The surface of the ubiquitin-like protein YukD from Bacillales posed a mixed chemical problem. Aromatic side chains, a polar loop and helices bearing both positive and negative charges shared one site, and an antibody Fv had to meet them all at once.

Target sequence: MYIEVTVDLSHYDAEEFDLRLSDFHSIKKMIDIAWQARSISERQREGHWVRVVNKQTAFPGYLTLAECGITTGDRLEIL

Starting Fv: VH: EVQLQQSGPELVKPGASVKMSCKASGYTFTGYPMHWVKQKPGQGLEWIGFIFDQIGLKKYNEKFKGKATLTSDKSSSTAYMELSSLTSKDSAVYYCARQDTFSTGFDYWGQGTTLTVSS VL: DVLMTQTPLSLPVSLGDQASISCRSSQSLDDGNSGAAVEWYLQKPGQSPKLLIYKVDDLASGVPDRFSGSGSGTDFTLKISRVEAEDLGVYYCFQTDTLPFTFGGGTKLEIK

Predicted complex (target, then binder):
């Protein structure tokens, strides 16, 4: 299923953006897309973890968006 | 101080089941995945699976599906692993380990539970 | 499944020697800008494994700086600049990039 999420890159001093992607993708894949879209050169500090801000829950990068219950309207803070 | 205290050694017969525990203290139990690792005597480490209580998620190594069942009790901050249909191949030390969000590594391990399956 | 192959299986050393342990993955683990999730653990006799290195080259808390990690893609290395008696035991590499998570077969560091 395709979903639309907000990717918060404030820890990396990069502008946030909305991303539409399949929820079959892993969180790590979503992070890789964000790095490319914002040309971020440093590697992620928190080992592929993201926080779903509106759910106050952090998830590891090896899980898919669907497995974490991440859906349209969620805000993902890249840690 | 983070601690993982595992249940004591088990001696069981083939065909039985065993349920071992891993009691966590010193941190918010539900906020970190709890992993289980097998080590046969004199051999390497093998990842079994994890339970992430906060989201109700479990993942298993395919090799252990049908063998291992992971559960947890948030009120006692305790993770459990049940091993079924035991054979001598299940004789091992079993560890629980917490996965840290910062390092992503298993930063705290239980002391291990020794399981001996003997006829 | 990602196979993690460690070499050597046994590494006899004298105290004060440099030691180097290799871990090779069956597929690339460094597939983006976010970095690889590769760790190293030490298990001393009768003890649980202990995290030494995470994310290829970051030292875990309390680990001496004589330990270092390096690598990318399929090739990862743990080095000990001057082996001390407390460093003896079995070293394992581990990947948490892709399910199922997999350990290397181990390398025993021992006094010759």

Antibody residues carry the prefix H: (heavy chain) or L: (light chain) and are numbered sequentially along each chain; unprefixed residues belong to the target. At the start, the heavy chain covered W49, F59 and, together with CDR-L3, Y62. The light chain also faced K28, D32 and W35 in a helix, and the loop from R43 to H48.

Each candidate was made from the template, the best design so far, and compared with it. All structures and outcomes were computed, and none was confirmed by experiment.

## Candidate 1: Glutamates in the light chain

L:S34E/L:D97E ranked far lower than the template. L:S34 had hydrogen-bonded to D32 and H48, and L:D97 had formed a salt bridge with K28. The candidate could not be placed reliably, so its contacts were unknown, though a new carboxylate beside D32 may have been repelled.

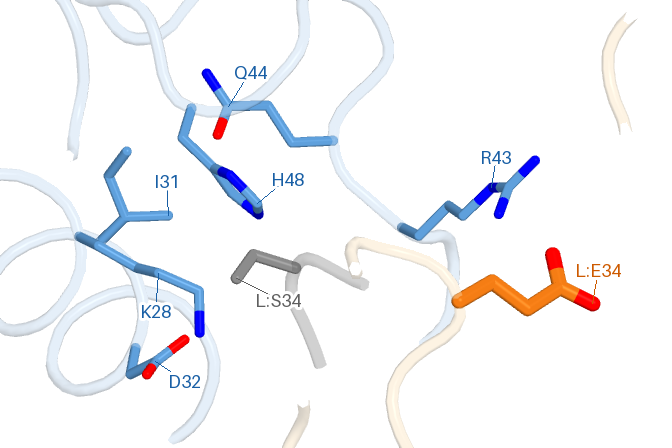
L:S34E, laid onto the template's pose near D32 and H48, with the old side chain gray, the new one orange and target residues blue. Only one of the repeated predictions is pictured each time, with dashes for its possible hydrogen bonds; only those that persist from model to model count as bonds in the text.

## Candidate 2: Glycine added and removed

The predicted effect of H:T101G/L:G35I was negative. In the template, H:T101 rested against W49 and the backbone of L:G35 hydrogen-bonded to H48. No dependable arrangement emerged for the candidate, but glycine would have left no side chain to cover the tryptophan.

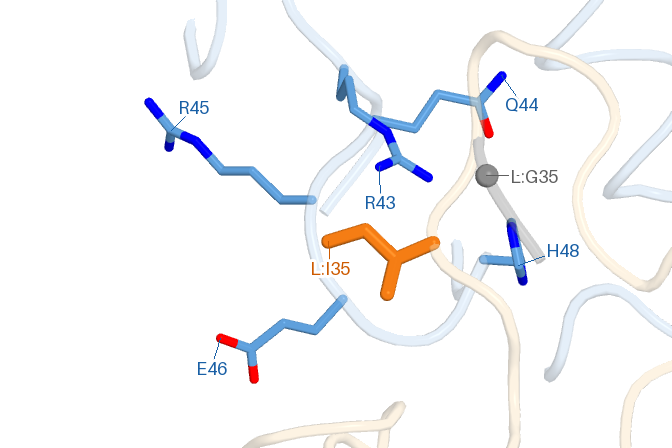
L:G35I beside R43, Q44 and H48.

## Candidate 3: Changes in four loops

H:G31Q/H:T101P/L:N33F/L:T98E ranked higher and became the template. L:F33 lay against both D32 and W35, where asparagine had reached only W35, and H:P101 preserved the packing on W49. Neither H:31 nor L:98 made a lasting contact before or after.

Elsewhere, packing on F59, E67 and H48 appeared, while polar links to D32 and R43 were lost. A broader nonpolar face on the helix and a stiffer CDR-H3 were plausible benefits, although no mutation was isolated.

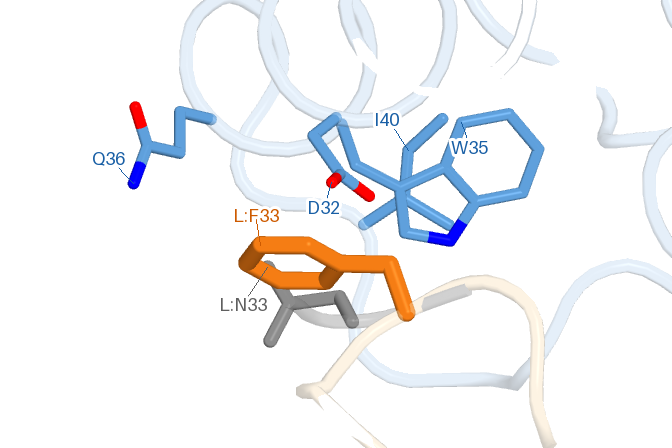
L:N33F beside D32, W35 and Q36.

## Candidate 4: Charge and bulk

H:D100W/L:K55E/L:L99I/L:F101Y had a strongly negative predicted effect. L:K55 had paired with E46 and bonded to the R45 backbone, L:L99 and L:F101 had lain against Y62, and H:D100 had grazed W49. The new complex was too uncertain to read; repulsion between L:E55 and E46 was one possible cause.

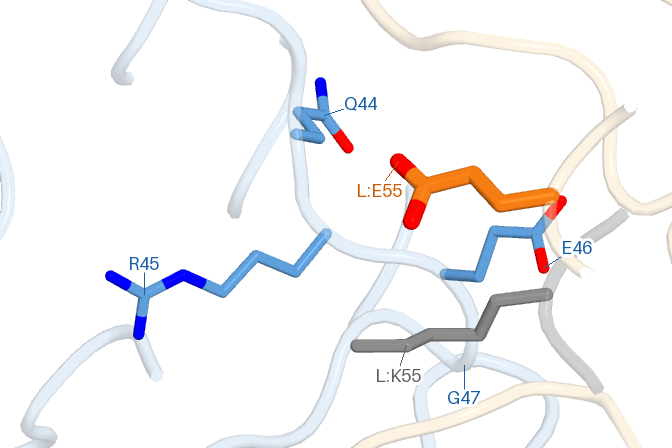
L:K55E beside the loop from Q44 to G47.

## Candidate 5: Proline in a different loop

H:P101G/L:G32S/L:A37P/L:D97E ranked lower. L:E97 retained the K28 salt bridge, L:P37 pressed more fully on H48, and L:S32, like the glycine, had no stable partner. Polar links to R43 and Q44 also appeared. H:G101, however, only brushed E46 and W49, suggesting that lost packing or a looser CDR-H3 outweighed the gains.

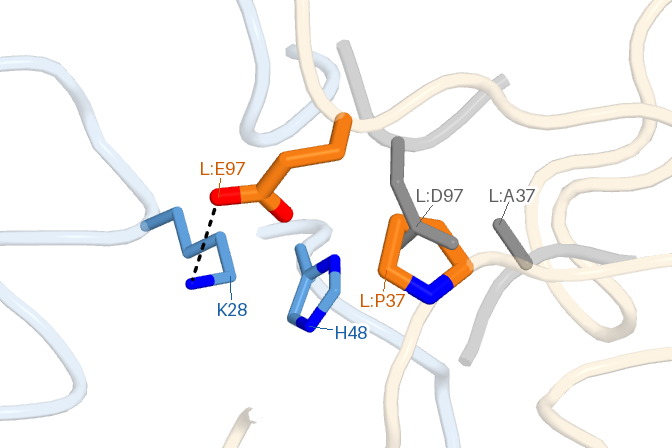
L:D97E and L:A37P with K28 and H48.

## Candidate 6: A ring and a carboxylate

With H:L57F/L:G35D, the design ranked far lower. H:L57 had packed against L63 and E67, while L:G35 had met H48 through its backbone. A rigid ring or an acid near E46 might have been hard to accommodate, but without a trustworthy placement the cause remained open.

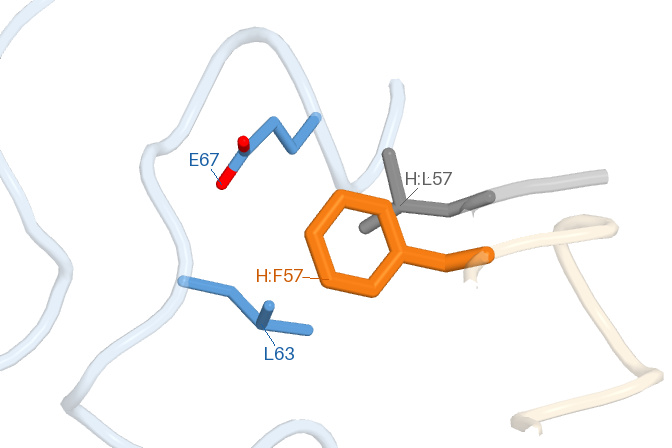
H:L57F beside L63 and E67.

## Candidate 7: Position 33 in both chains

The predicted effect of H:P33K/L:F33V was strongly negative. H:P33 had lightly touched Y62, and L:F33 had covered D32 and W35. The new contacts could not be established. Valine probably covered less of the helix, and lysine may have brought an unpaired charge near the aromatic patch.

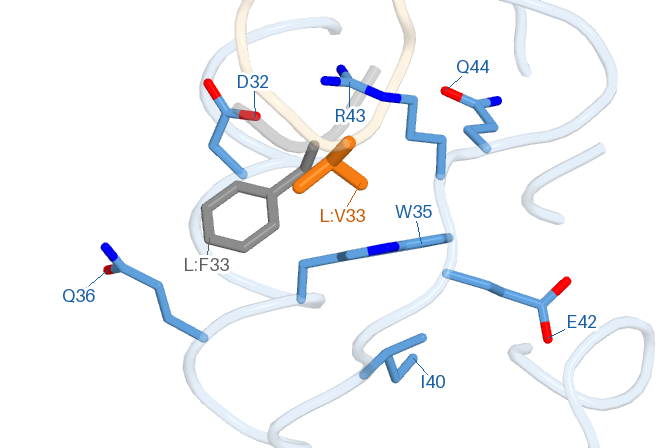
L:F33V, laid onto the template's pose near D32, W35 and Q36.

## Candidate 8: Hydroxyls removed and added

L:S34G/L:F101Y ranked far lower. The mutations removed a side chain that had rested on H48 and added a hydroxyl to a ring that had met Y62. A hydroxyl is costly to bury without a partner, but the predicted geometry was too doubtful to implicate either change.

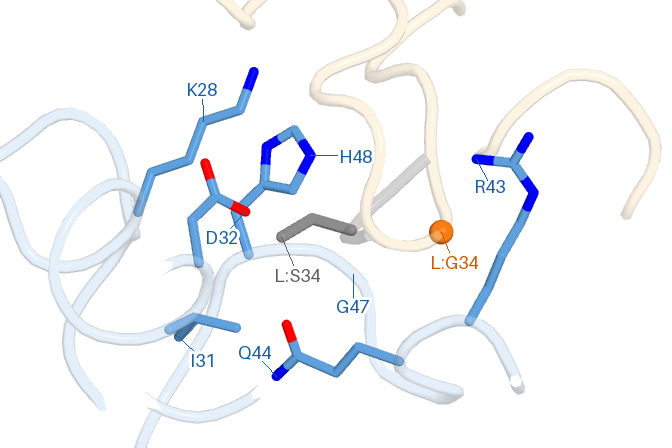
L:S34G, laid onto the template's pose near D32, Q44 and H48.

## Candidate 9: An exchange in CDR-H2

H:F52L/H:L57F had a negative predicted effect. H:F57 kept the leucine's partners, L63 and E67, whereas H:L52 gave up the ring's contact with F59 and merely skimmed A58. L:K55 also lost its bond to the R45 backbone. The overall composition was unchanged, so the location of the ring appeared to matter.

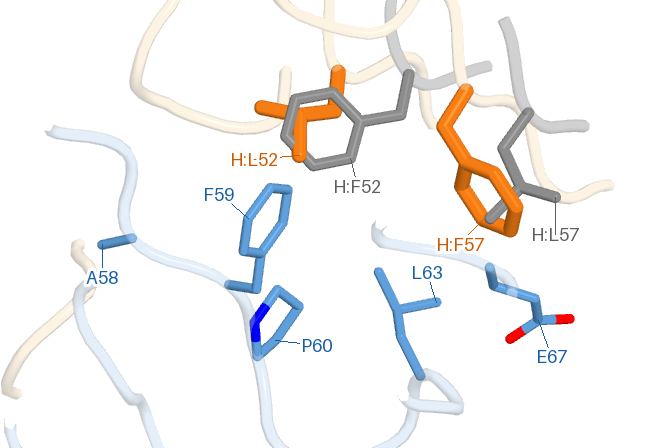
H:F52L and H:L57F with A58, F59, L63 and E67.

## Candidate 10: Threonine and arginine

L:G35T/L:K55R ranked about level with the template, which was retained. The hydrogen bonds to H48 and R45 survived, L:T35 added packing on R43, and L:R55 lay along R45 to G47 without lysine's salt bridge to E46. L:S34 regained its bond to D32, but H:L57 left E67 and L:D31 lost its pairing with K28. Gains and losses seemed to cancel.

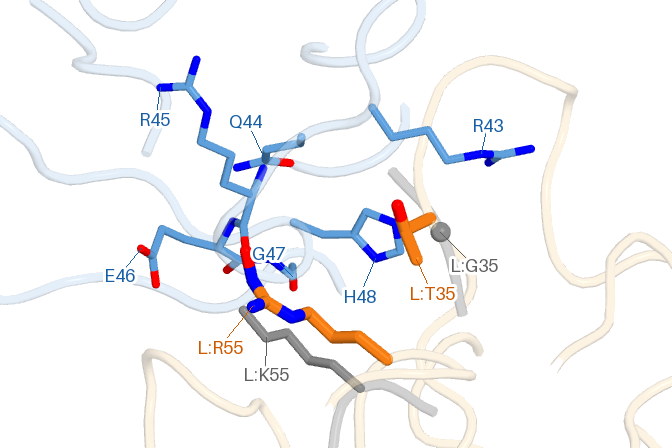
L:K55R and L:G35T along the loop from R43 to H48.

## Candidate 11: Polar groups in the heavy chain

H:H35Y/H:I55N ranked lower. H:Y35 hydrogen-bonded to Y62, which histidine had scarcely reached, but H:Q99 lost its hold on that residue. H:N55 made only glancing contacts where isoleucine had packed against F59. The antibody also shifted, bringing L:E39 near the like charge of E46. The new bond apparently failed to repay these costs.

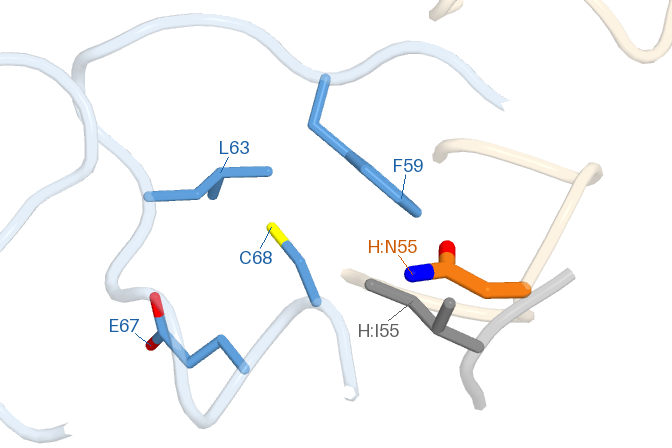
H:I55N beside F59, E67 and C68.

## Candidate 12: Four varied substitutions

For H:F52L/H:T104R/L:G32P/L:D97Y, the predicted effect was strongly negative. The ring on F59 and an acid paired with K28 were both removed, and a long arginine replaced a threonine at the edge of W49. L:G32 had lacked a regular contact. No credible binding geometry was found, and the contributions could not be separated.

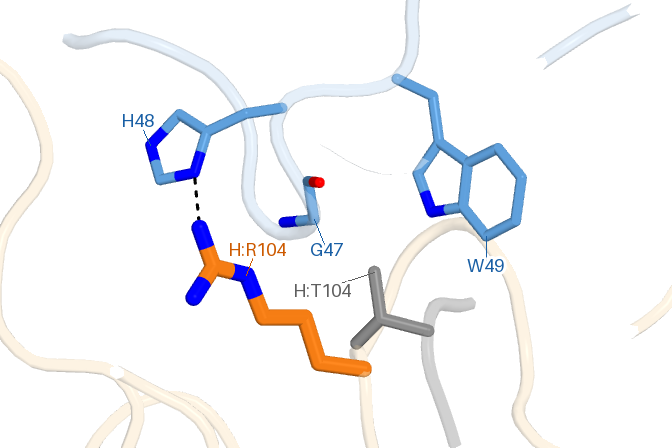
H:T104R beside G47, H48 and W49.

## Candidate 13: Nonpolar residues in CDR-L1

L:G35P/L:A37L ranked higher and was carried forward. L:P35 kept the backbone hydrogen bond to H48 and added packing on Q44. L:L37 settled against G47 and H48, where alanine had only grazed H48. The salt bridge from L:D97 to K28 disappeared, so a closer fit to the target loop, perhaps with a stiffer CDR-L1, seemed worth more.

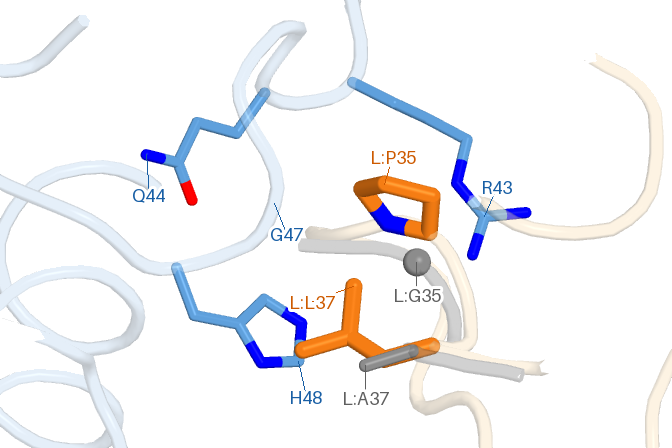
L:G35P and L:A37L with Q44, G47 and H48.

## Candidate 14: Nonpolar residues in the heavy chain

H:K59M/H:Q99L ranked far lower. H:K59 had formed a salt bridge with E67, and H:Q99 had packed against W49 and Y62 while hydrogen-bonding to the latter. The replacements were similar in size but could supply neither polar interaction, a likely explanation even though their positions remained uncertain.

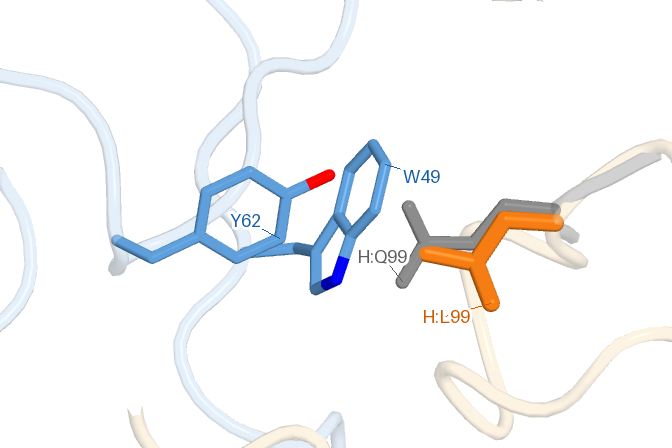
H:Q99L, laid onto the template's pose near W49 and Y62.

## Candidate 15: Arginine and histidine

The predicted effect of H:I55R/L:F101H was negative. H:R55 traded packing on F59 for a hydrogen bond to the C68 backbone, while L:H101 stayed against Y62. H:F50 gained contact with L63, but the H:Q54 bond to T57, the H:Q99 packing on Y62 and the L:K55 bridge to E46 were lost. As with asparagine, a polar residue at H:55 seemed a poor match for F59.

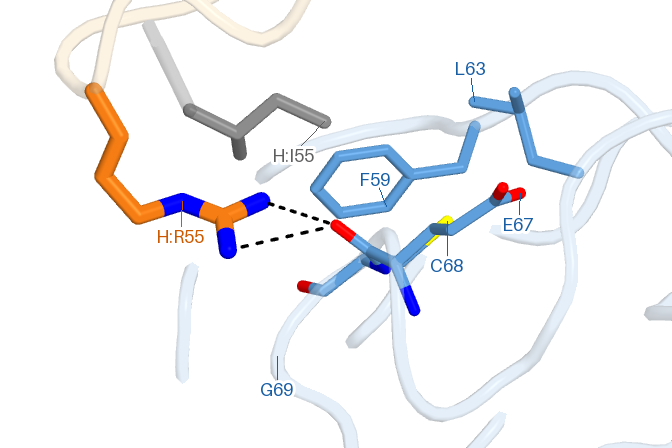
H:I55R beside F59, E67 and C68.

## Candidate 16: More polar rings

H:F50Y/L:F101H ranked far lower. Both phenylalanines had packed against Y62, and the candidate had no well-defined position on the target. Polar groups on these rings may have been costly to strip of water, although neither change was tested alone.

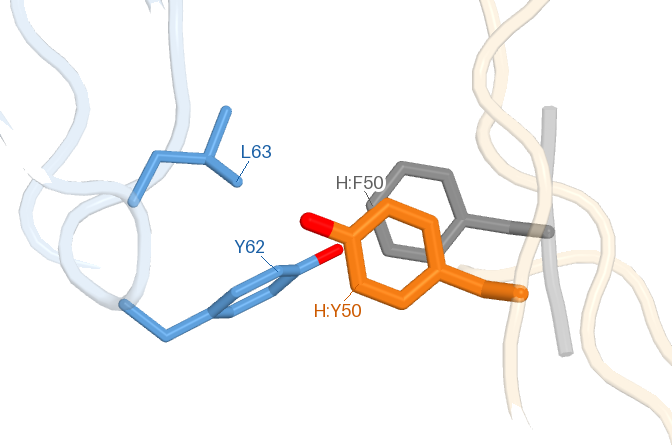
H:F50Y beside Y62 and L63.

## Candidate 17: Smaller side chains

H:T104S/L:D31G had a positive predicted effect and became the template. L:D31 had paired with K28 but also sat near the like charge of D32; glycine hardly touched either. H:S104 made lighter contact with G47 and W49 than threonine had, and L:P35 no longer packed against Q44. Relief of repulsion from D32 was a plausible explanation, since the reduced packing offered no obvious benefit.

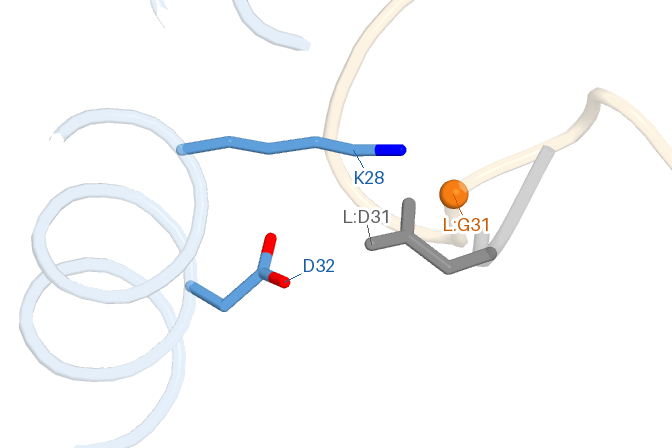
L:D31G beside K28 and D32.

## The resulting design

Candidate 17 was the best overall. It ranked far higher than the starting Fv, with moderate confidence in its predicted interface, and carried H:G31Q/H:T101P/H:T104S and L:D31G/L:N33F/L:G35P/L:A37L/L:T98E.

Final Fv: VH: EVQLQQSGPELVKPGASVKMSCKASGYTFTQYPMHWVKQKPGQGLEWIGFIFDQIGLKKYNEKFKGKATLTSDKSSSTAYMELSSLTSKDSAVYYCARQDPFSSGFDYWGQGTTLTVSS VL: DVLMTQTPLSLPVSLGDQASISCRSSQSLDGGFSPALVEWYLQKPGQSPKLLIYKVDDLASGVPDRFSGSGSGTDFTLKISRVEAEDLGVYYCFQTDELPFTFGGGTKLEIK

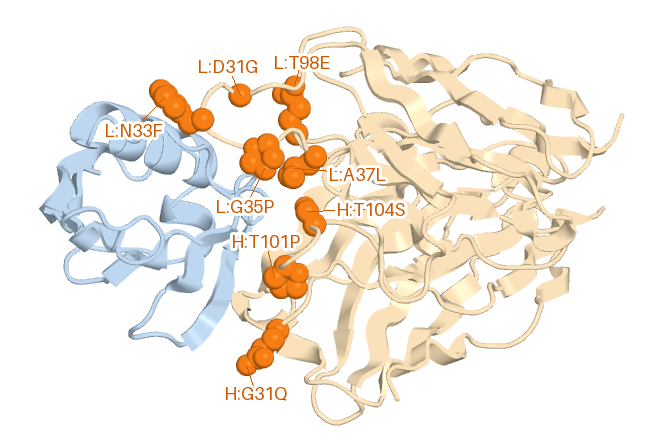
The final complex, with the target pale blue, the antibody pale orange and side chains that differ from the start as orange spheres.

## What the site asked of a binder

Because mutations always came in groups, preferences at single positions remained inferences. On the aromatic patch, the predictions favored nonpolar cover: H:F50, L:L99 and L:F101 around Y62, H:F52 and H:I55 on F59, and H:P33 and H:P101 on W49. Polar side chains suited positions with a matching partner, notably H:Q99 with Y62, H:Q54 with T57, H:K59 with E67, and a cation at L:55 beside R45 and E46.

In CDR-L1, the favored pattern was an aromatic ring at L:33 against the helix, followed by serine, proline and leucine at L:34, L:35 and L:37 around H48. Small, uncharged residues suited L:31 and H:104, and salt bridges to K28 appeared dispensable.

The predictions argued against acids facing D32 or E46, glycine at H:101, a smaller or polar residue against F59, and more polar rings around Y62. They favored a binder that covered the target's aromatic side chains, followed its loop closely and kept its polar links to Y62, E46 and E67.